Substitutions in a minibinder designed against a HEAT repeat domain-containing protein

The target was a HEAT repeat domain-containing protein, or possibly one domain of it. The site was a mostly helical surface, with hydrophobic side chains interspersed among charged ones.

Target sequence: MKLSEILNKDDKALFSVCLKVLGETEFNKVKAKAIAAALHCAKDSSELKKVNIARRAINSVLTAELKRKGITNWRQLLNK

Starting minibinder, 92 residues: SEDRRRLREILRELREVERELEELIRRGEDVEEAERIRREVREAIRRVERVLESGEVSERTVRALIGLVRAYMFLVAVLQKSIIEIIREARQ

The predicted pose of the binder on its target:
Amino acid sequence: MKLSEILNKDDKALFSVCLKVLGETEFNKVKAKAIAAALHCAKDSSELKKVNIARRAINSVLTAELKRKGITNWRQLLNK
Amino acid sequence: SEDRRRLREILRELREVERELEELIRRGEDVEEAERIRREVREAIRRVERVLESGEVSERTVRALIGLVRAYMFLVAVLQKSIIEIIREARQ
Repeated sequence: MKLSEILNKDDKALFSVCLKVLGETEFNKVKAKAIAAALHCAKDSSELKKVNIARRAINSVLTAELKRKGITNWRQLLNK
Repeated sequence: SEDRRRLREILRELREVERELEELIRRGEDVEEAERIRREVREAIRRVERVLESGEVSERTVRALIGLVRAYMFLVAVLQKSIIEIIREARQ
């Protein structure tokens, strides 16, 4: 499996919205927080489920930050 | 065996991930996060190497290690310049 295949369209879309809403500096700070959370959650999980748990942890941190900025349905910013 | 072949492919993928992390660290972007992930990747490499040296390989072990590799690949992809390039195309 290649690195380009591990990020799905939803992952990329969420990151794009986060950059648009938060700006580059704040997105990088939130990204660091999300990585730390993903490492923590995945560490305590079964190895078979680690990628899904890591993805969920990233999604949770990013969507929580968007909600703090008043965006509850980030997908609407993609017009899809 | 096929399981040993899959483990060797896993090891090759982990080493590729390690190289990507080393490049991120060299560039100075997100170094602390890259270092955390690199430590985990290096531990995974040692684990795969030990399994290959032991001669005992099970499908359960291979599937567990595939899941682990995918988790680290995902985290590296979150950090990489490919994500930055996607973000750059969406800049205002």

All structures and effects on binding described here were computed, and none was measured. Each variant was made from the running best, initially the starting design, and compared with it. Substitutions always refer to the binder.

1. R4I changed a helix 1 residue with no lasting target contact, and V78A shortened a helix 3 valine that lay against target F15, K31 and I35. Swapping in the pair left predicted binding about the same, and the starting design was retained. Binder A78 reached only target F15, but new contacts, including a hydrogen bond from the binder's L79 backbone to target K31, may have compensated.

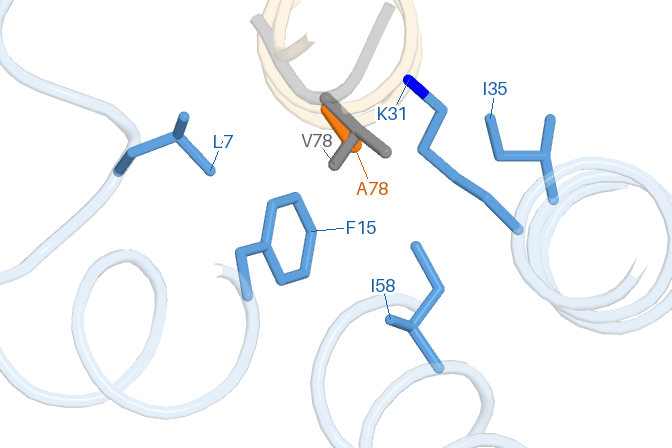
V78A near target F15, K31 and I35, with the old side chain gray, the new one orange and target residues blue. Dashes in these pictures mark polar contacts in a single prediction; a bond that most other predictions lack is treated as absent in the text.

2. E13I, R70W, M73V and I83W were combined. Binder E13 had hydrogen-bonded to the target M1 backbone, while on helix 3, R70 had touched target I6 and M73 target M1, K2 and L3; I83, on helix 4, had no regular partner. The predicted outcome was a large decline in binding. The variant could not be placed reliably on the target, so no contacts were available to explain the loss.

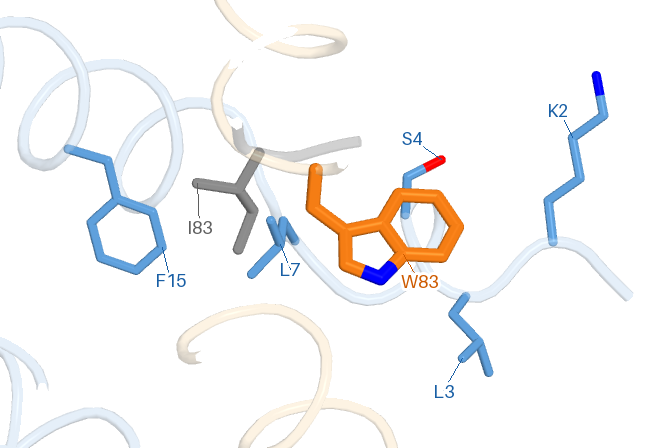
I83W shown with target L3, L7 and F15.

3. E33R, L75H, L79A and I87M spanned helices 2 to 4. Binder E33 had rested on target A32 and I35, and L75, L79 and I87 on target L39, I35 and L19, respectively. In our computational screen, the set was predicted to weaken binding greatly. No dependable complex emerged, though removing two leucines from a hydrophobic patch plausibly contributed.

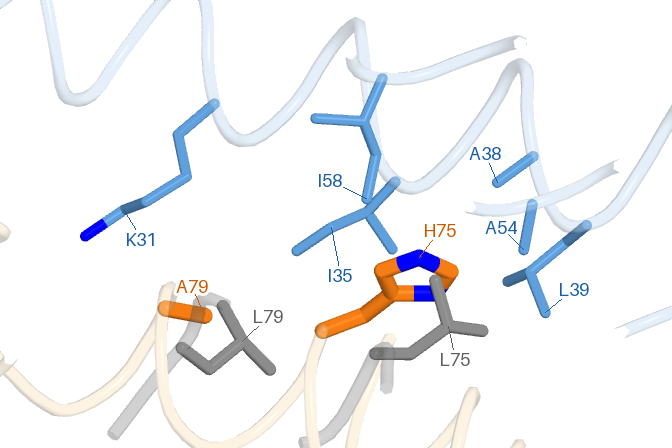
L75H and L79A shown with target I35, A38 and L39.

4. L68I, M73Q and L75N altered helix 3 residues that had met target K50, M1 to L3, and L39, respectively, while I83G changed one without a lasting contact. These swaps gave a weaker predicted binder. Its position was uncertain, but polar amides may have suited the nonpolar contacts poorly, and glycine may have loosened helix 4.

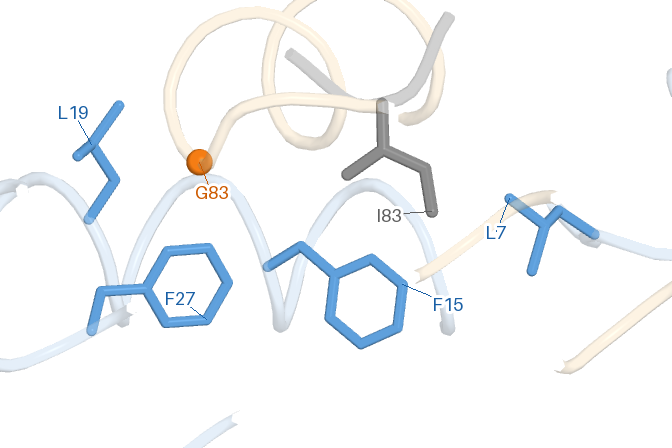
I83G, laid onto the earlier design's pose, with target F15, L19 and F27.

5. R47Y and R70V removed two binder arginines: R47, on helix 2, had formed a salt bridge with target E47, and R70 had leaned on target I6. The computed result was a steep decline in binding. No reliable arrangement was found; tyrosine cannot preserve the charge pair, but its effect was not separated from that of R70V.

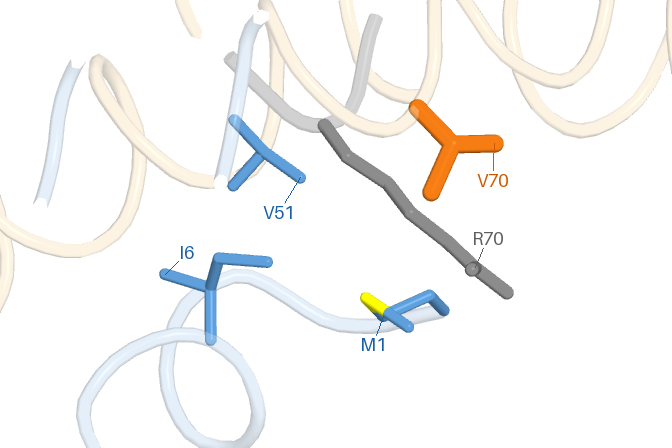
R70V, laid onto the earlier design's pose, with target M1, I6 and V51.

6. L68Y, F74Y, L75F and L79Y enlarged side chains along helix 3. Binder F74 had nestled among target I6, L7, V51, A54, R55 and I58, and the leucines had touched target K50, L39 and I35, respectively. The combination was predicted to weaken binding sharply. The complex was unresolved, so crowding and burial of a tyrosine hydroxyl remained only possible causes.

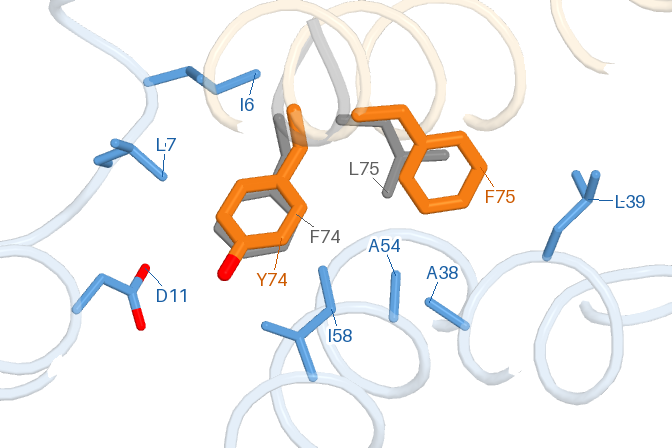
F74Y and L75F shown with target I6, L7, L39, A54 and I58.

7. L75D, I83W, I87P and A90Q were made together. Binder L75 had contacted target L39, I87 had met target L19, A90 had grazed target S16, and I83 had no steady partner. The replacements left a much weaker predicted binder. It had no trustworthy placement, although a carboxylate beside a target leucine and a proline within helix 4 were both plausible liabilities.

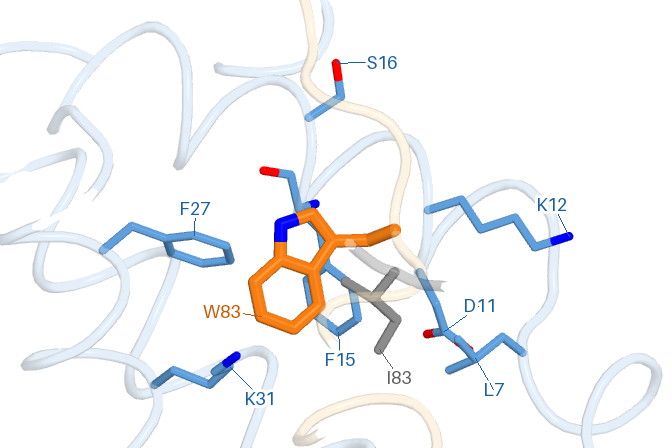
I83W, laid onto the earlier design's pose, with target K12, F15 and F27.

8. A71F enlarged a helix 3 alanine that had touched target K50 and V51, and E89D shortened a helix 4 residue without a stable contact. The predicted outcome was a large improvement in binding, and this variant became the running best. Binder F71 kept both partners and also reached target A42 and A54. The ring probably filled space that alanine had left empty, although neither substitution was tried alone.

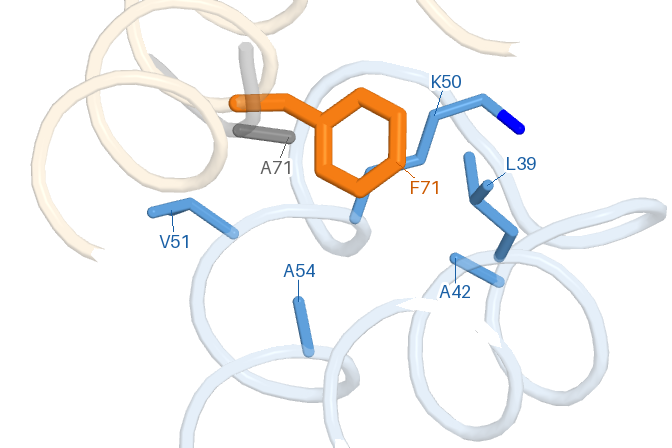
A71F shown with target A42, K50, V51 and A54.

9. F71A removed that ring from target A42, K50, V51 and A54, while K81M replaced a loop lysine that had brushed target N28. The screen predicted much weaker binding. Binder A71 touched only target K50, M81 met target L7 and F15, and the binder shifted, losing its salt bridge to target E47. This supported a role for the ring, though K81M could also have contributed.

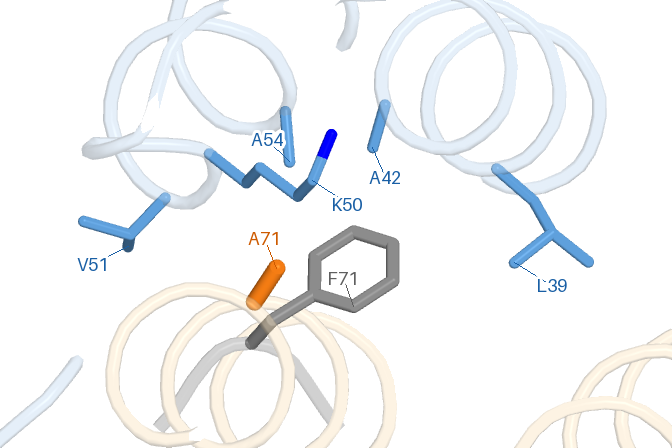
F71A shown with target A42, K50, V51 and A54.

10. A64N, L68K, F71L and A77W all lay on helix 3. Binder A64 and L68 had shared target E47, L68 also meeting target K50; F71 had occupied its pocket, and A77 had touched target L7. Swapping them in left a far weaker predicted binder. Binder N64 and K68 made only glancing contacts, L71 lost target V51 and A54, and the salt bridge to target E47 disappeared. These losses apparently outweighed the wider reach of binder W77, which extended to target D11, K12 and F15.

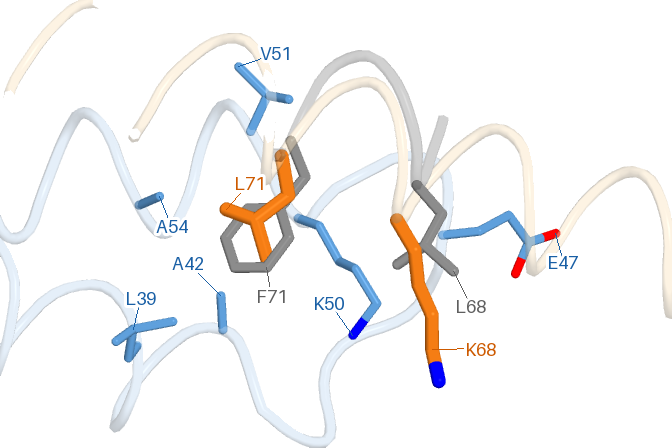
F71L and L68K shown with target A42, E47, K50 and V51.

11. R63Y, L68F, L75Q and D89Y were combined. Binder R63 had skimmed target L48, L68 had lain against target E47 and K50, and L75 against target I35 and L39; D89 had no regular partner. The result was a large decline in predicted binding. No bound geometry could be trusted, but a polar residue at binder position 75 was again a possible cause.

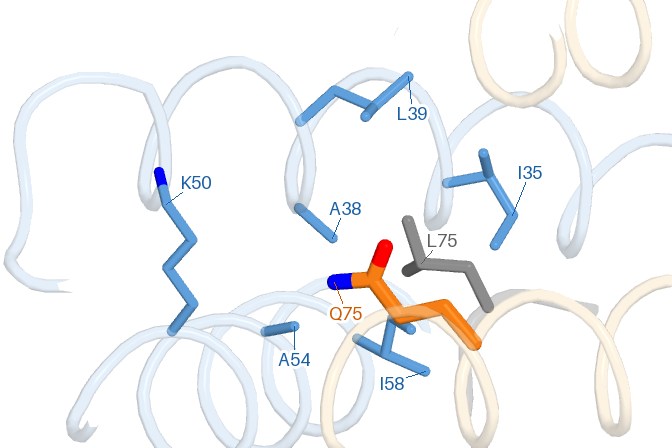
L75Q, laid onto the earlier design's pose, with target I35, A38 and L39.

12. A64Y and L79F put aromatic rings at helix 3 positions that had contacted target E47 and I35, respectively. The pair was predicted to weaken binding greatly. Both new residues kept the same partners, so the contacts did not explain the decline.

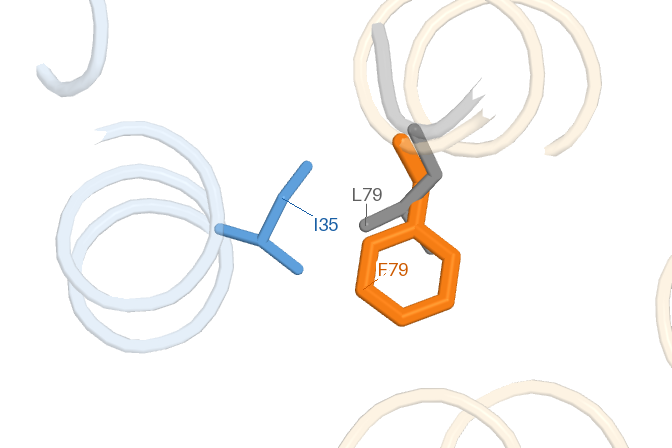
L79F shown with target I35.

13. F71Q and F74L replaced two helix 3 rings that had shared target V51 and A54, with F71 extending to target A42 and K50, and F74 to target I6, L7, R55 and I58. The exchange left a weaker predicted binder. Binder Q71 kept only target K50 and V51, and L74 only target A54, R55 and I58, suggesting that these side chains covered the hydrophobic surface less completely.

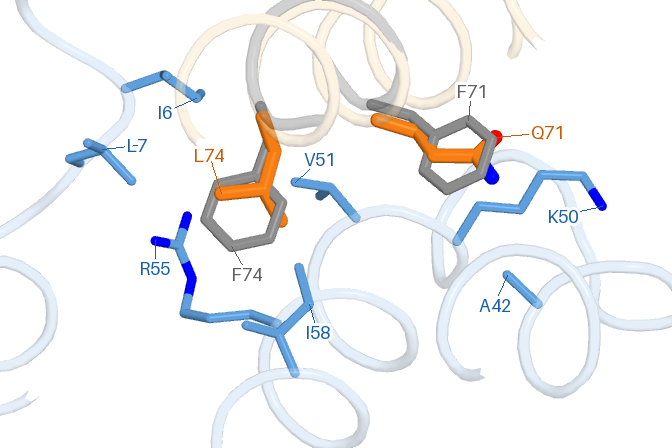
F74L and F71Q shown with target I6, L7, A42, V51 and I58.

14. V78L was joined by I83P, I84R and A90I on helix 4. Binder V78 had touched target F15, I35 and I58, with a backbone hydrogen bond to target K31; neither isoleucine had a steady partner, and A90 had grazed target K12. The predicted outcome was improved binding, and the variant became the running best. Binder L78 met target L3 and I35 and kept the hydrogen bond, while P83 rested on target E24, F27 and N28. Binder R84 touched target L19 and formed a salt bridge with target E24, and I90 reached target L7 and K12. Fuller engagement of helix 4 probably helped, but no single substitution could be credited.

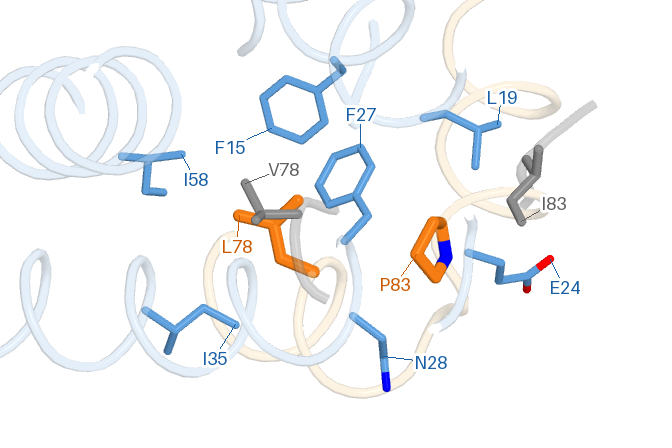
V78L and I83P shown with target E24, F27, N28 and I35.

15. A64R lengthened a residue beside target E47, and R84Q replaced the arginine that had engaged target L19 and E24. The screen predicted essentially unchanged binding, and the running best was retained. Binder R64 touched target E47 and L48, while Q84 hydrogen-bonded to target E24. Either that bond substituted adequately for the salt bridge or the two changes offset each other.

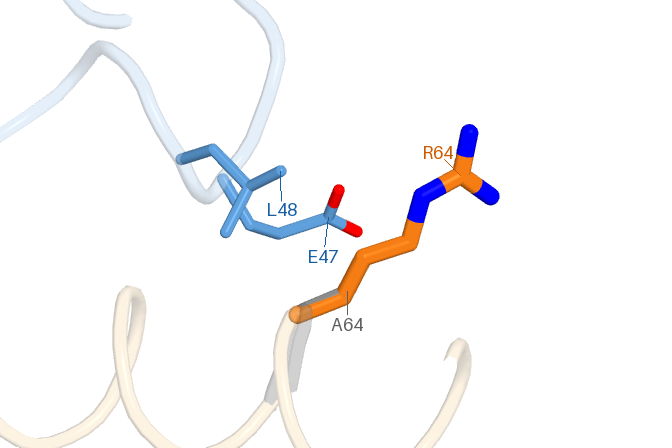
A64R shown with target E47 and L48.

16. M73Y replaced a methionine touching target M1, and P83F the proline against target E24, F27 and N28. Swapping in both left a weaker predicted binder. Binder Y73 hydrogen-bonded to the target backbone at M1 and L3, and F83 met target L19, G23, E24 and F27. However, the salt bridge to target E24 was lost, as were contacts from binder A64 to target E47 and binder F71 to target L39, suggesting that the added bulk disturbed the fit elsewhere.

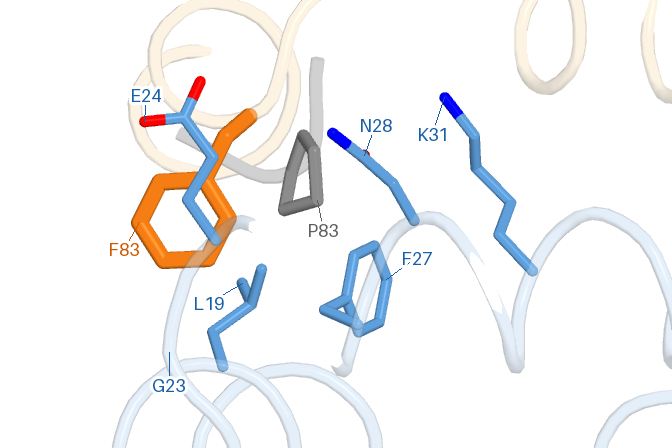
P83F shown with target L19, G23, E24 and F27.

The best design overall was variant 14, carrying A71F, V78L, I83P, I84R, E89D and A90I. It was predicted to bind far better than the starting design, and its interface was modelled with confidence.

Final sequence: SEDRRRLREILRELREVERELEELIRRGEDVEEAERIRREVREAIRRVERVLESGEVSERTVRALIGLVRFYMFLVALLQKSPREIIRDIRQ

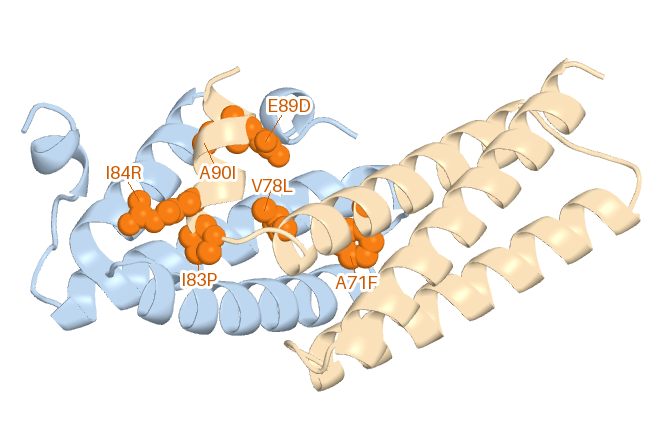
The final complex, with the target pale blue, the binder pale orange and side chains that differ from the start as orange spheres.

The predictions favored a hydrophobic face on binder helix 3, centered on two phenylalanines: F71 against target L39, A42, K50, V51 and A54, and F74 against target L3, I6, L7, A54, R55 and I58. Binder leucines 75, 78 and 79 covered target I35 and L39, with the adjoining backbone hydrogen-bonded to target K31. At one edge, binder R47 paired with target E47, beside the small A64 and aliphatic L68 of the binder. On helix 4, the favored combination had proline at 83, a polar partner for target E24 at 84, and isoleucines at 86, 87 and 90 over target L3, L7, F15 and L19.

The predictions disfavored variants with smaller side chains at binder positions 71 and 74, polar residues at 75, or aromatic rings at 68, 79 or 83. These substitutions always came with others, so each warning remained an inference.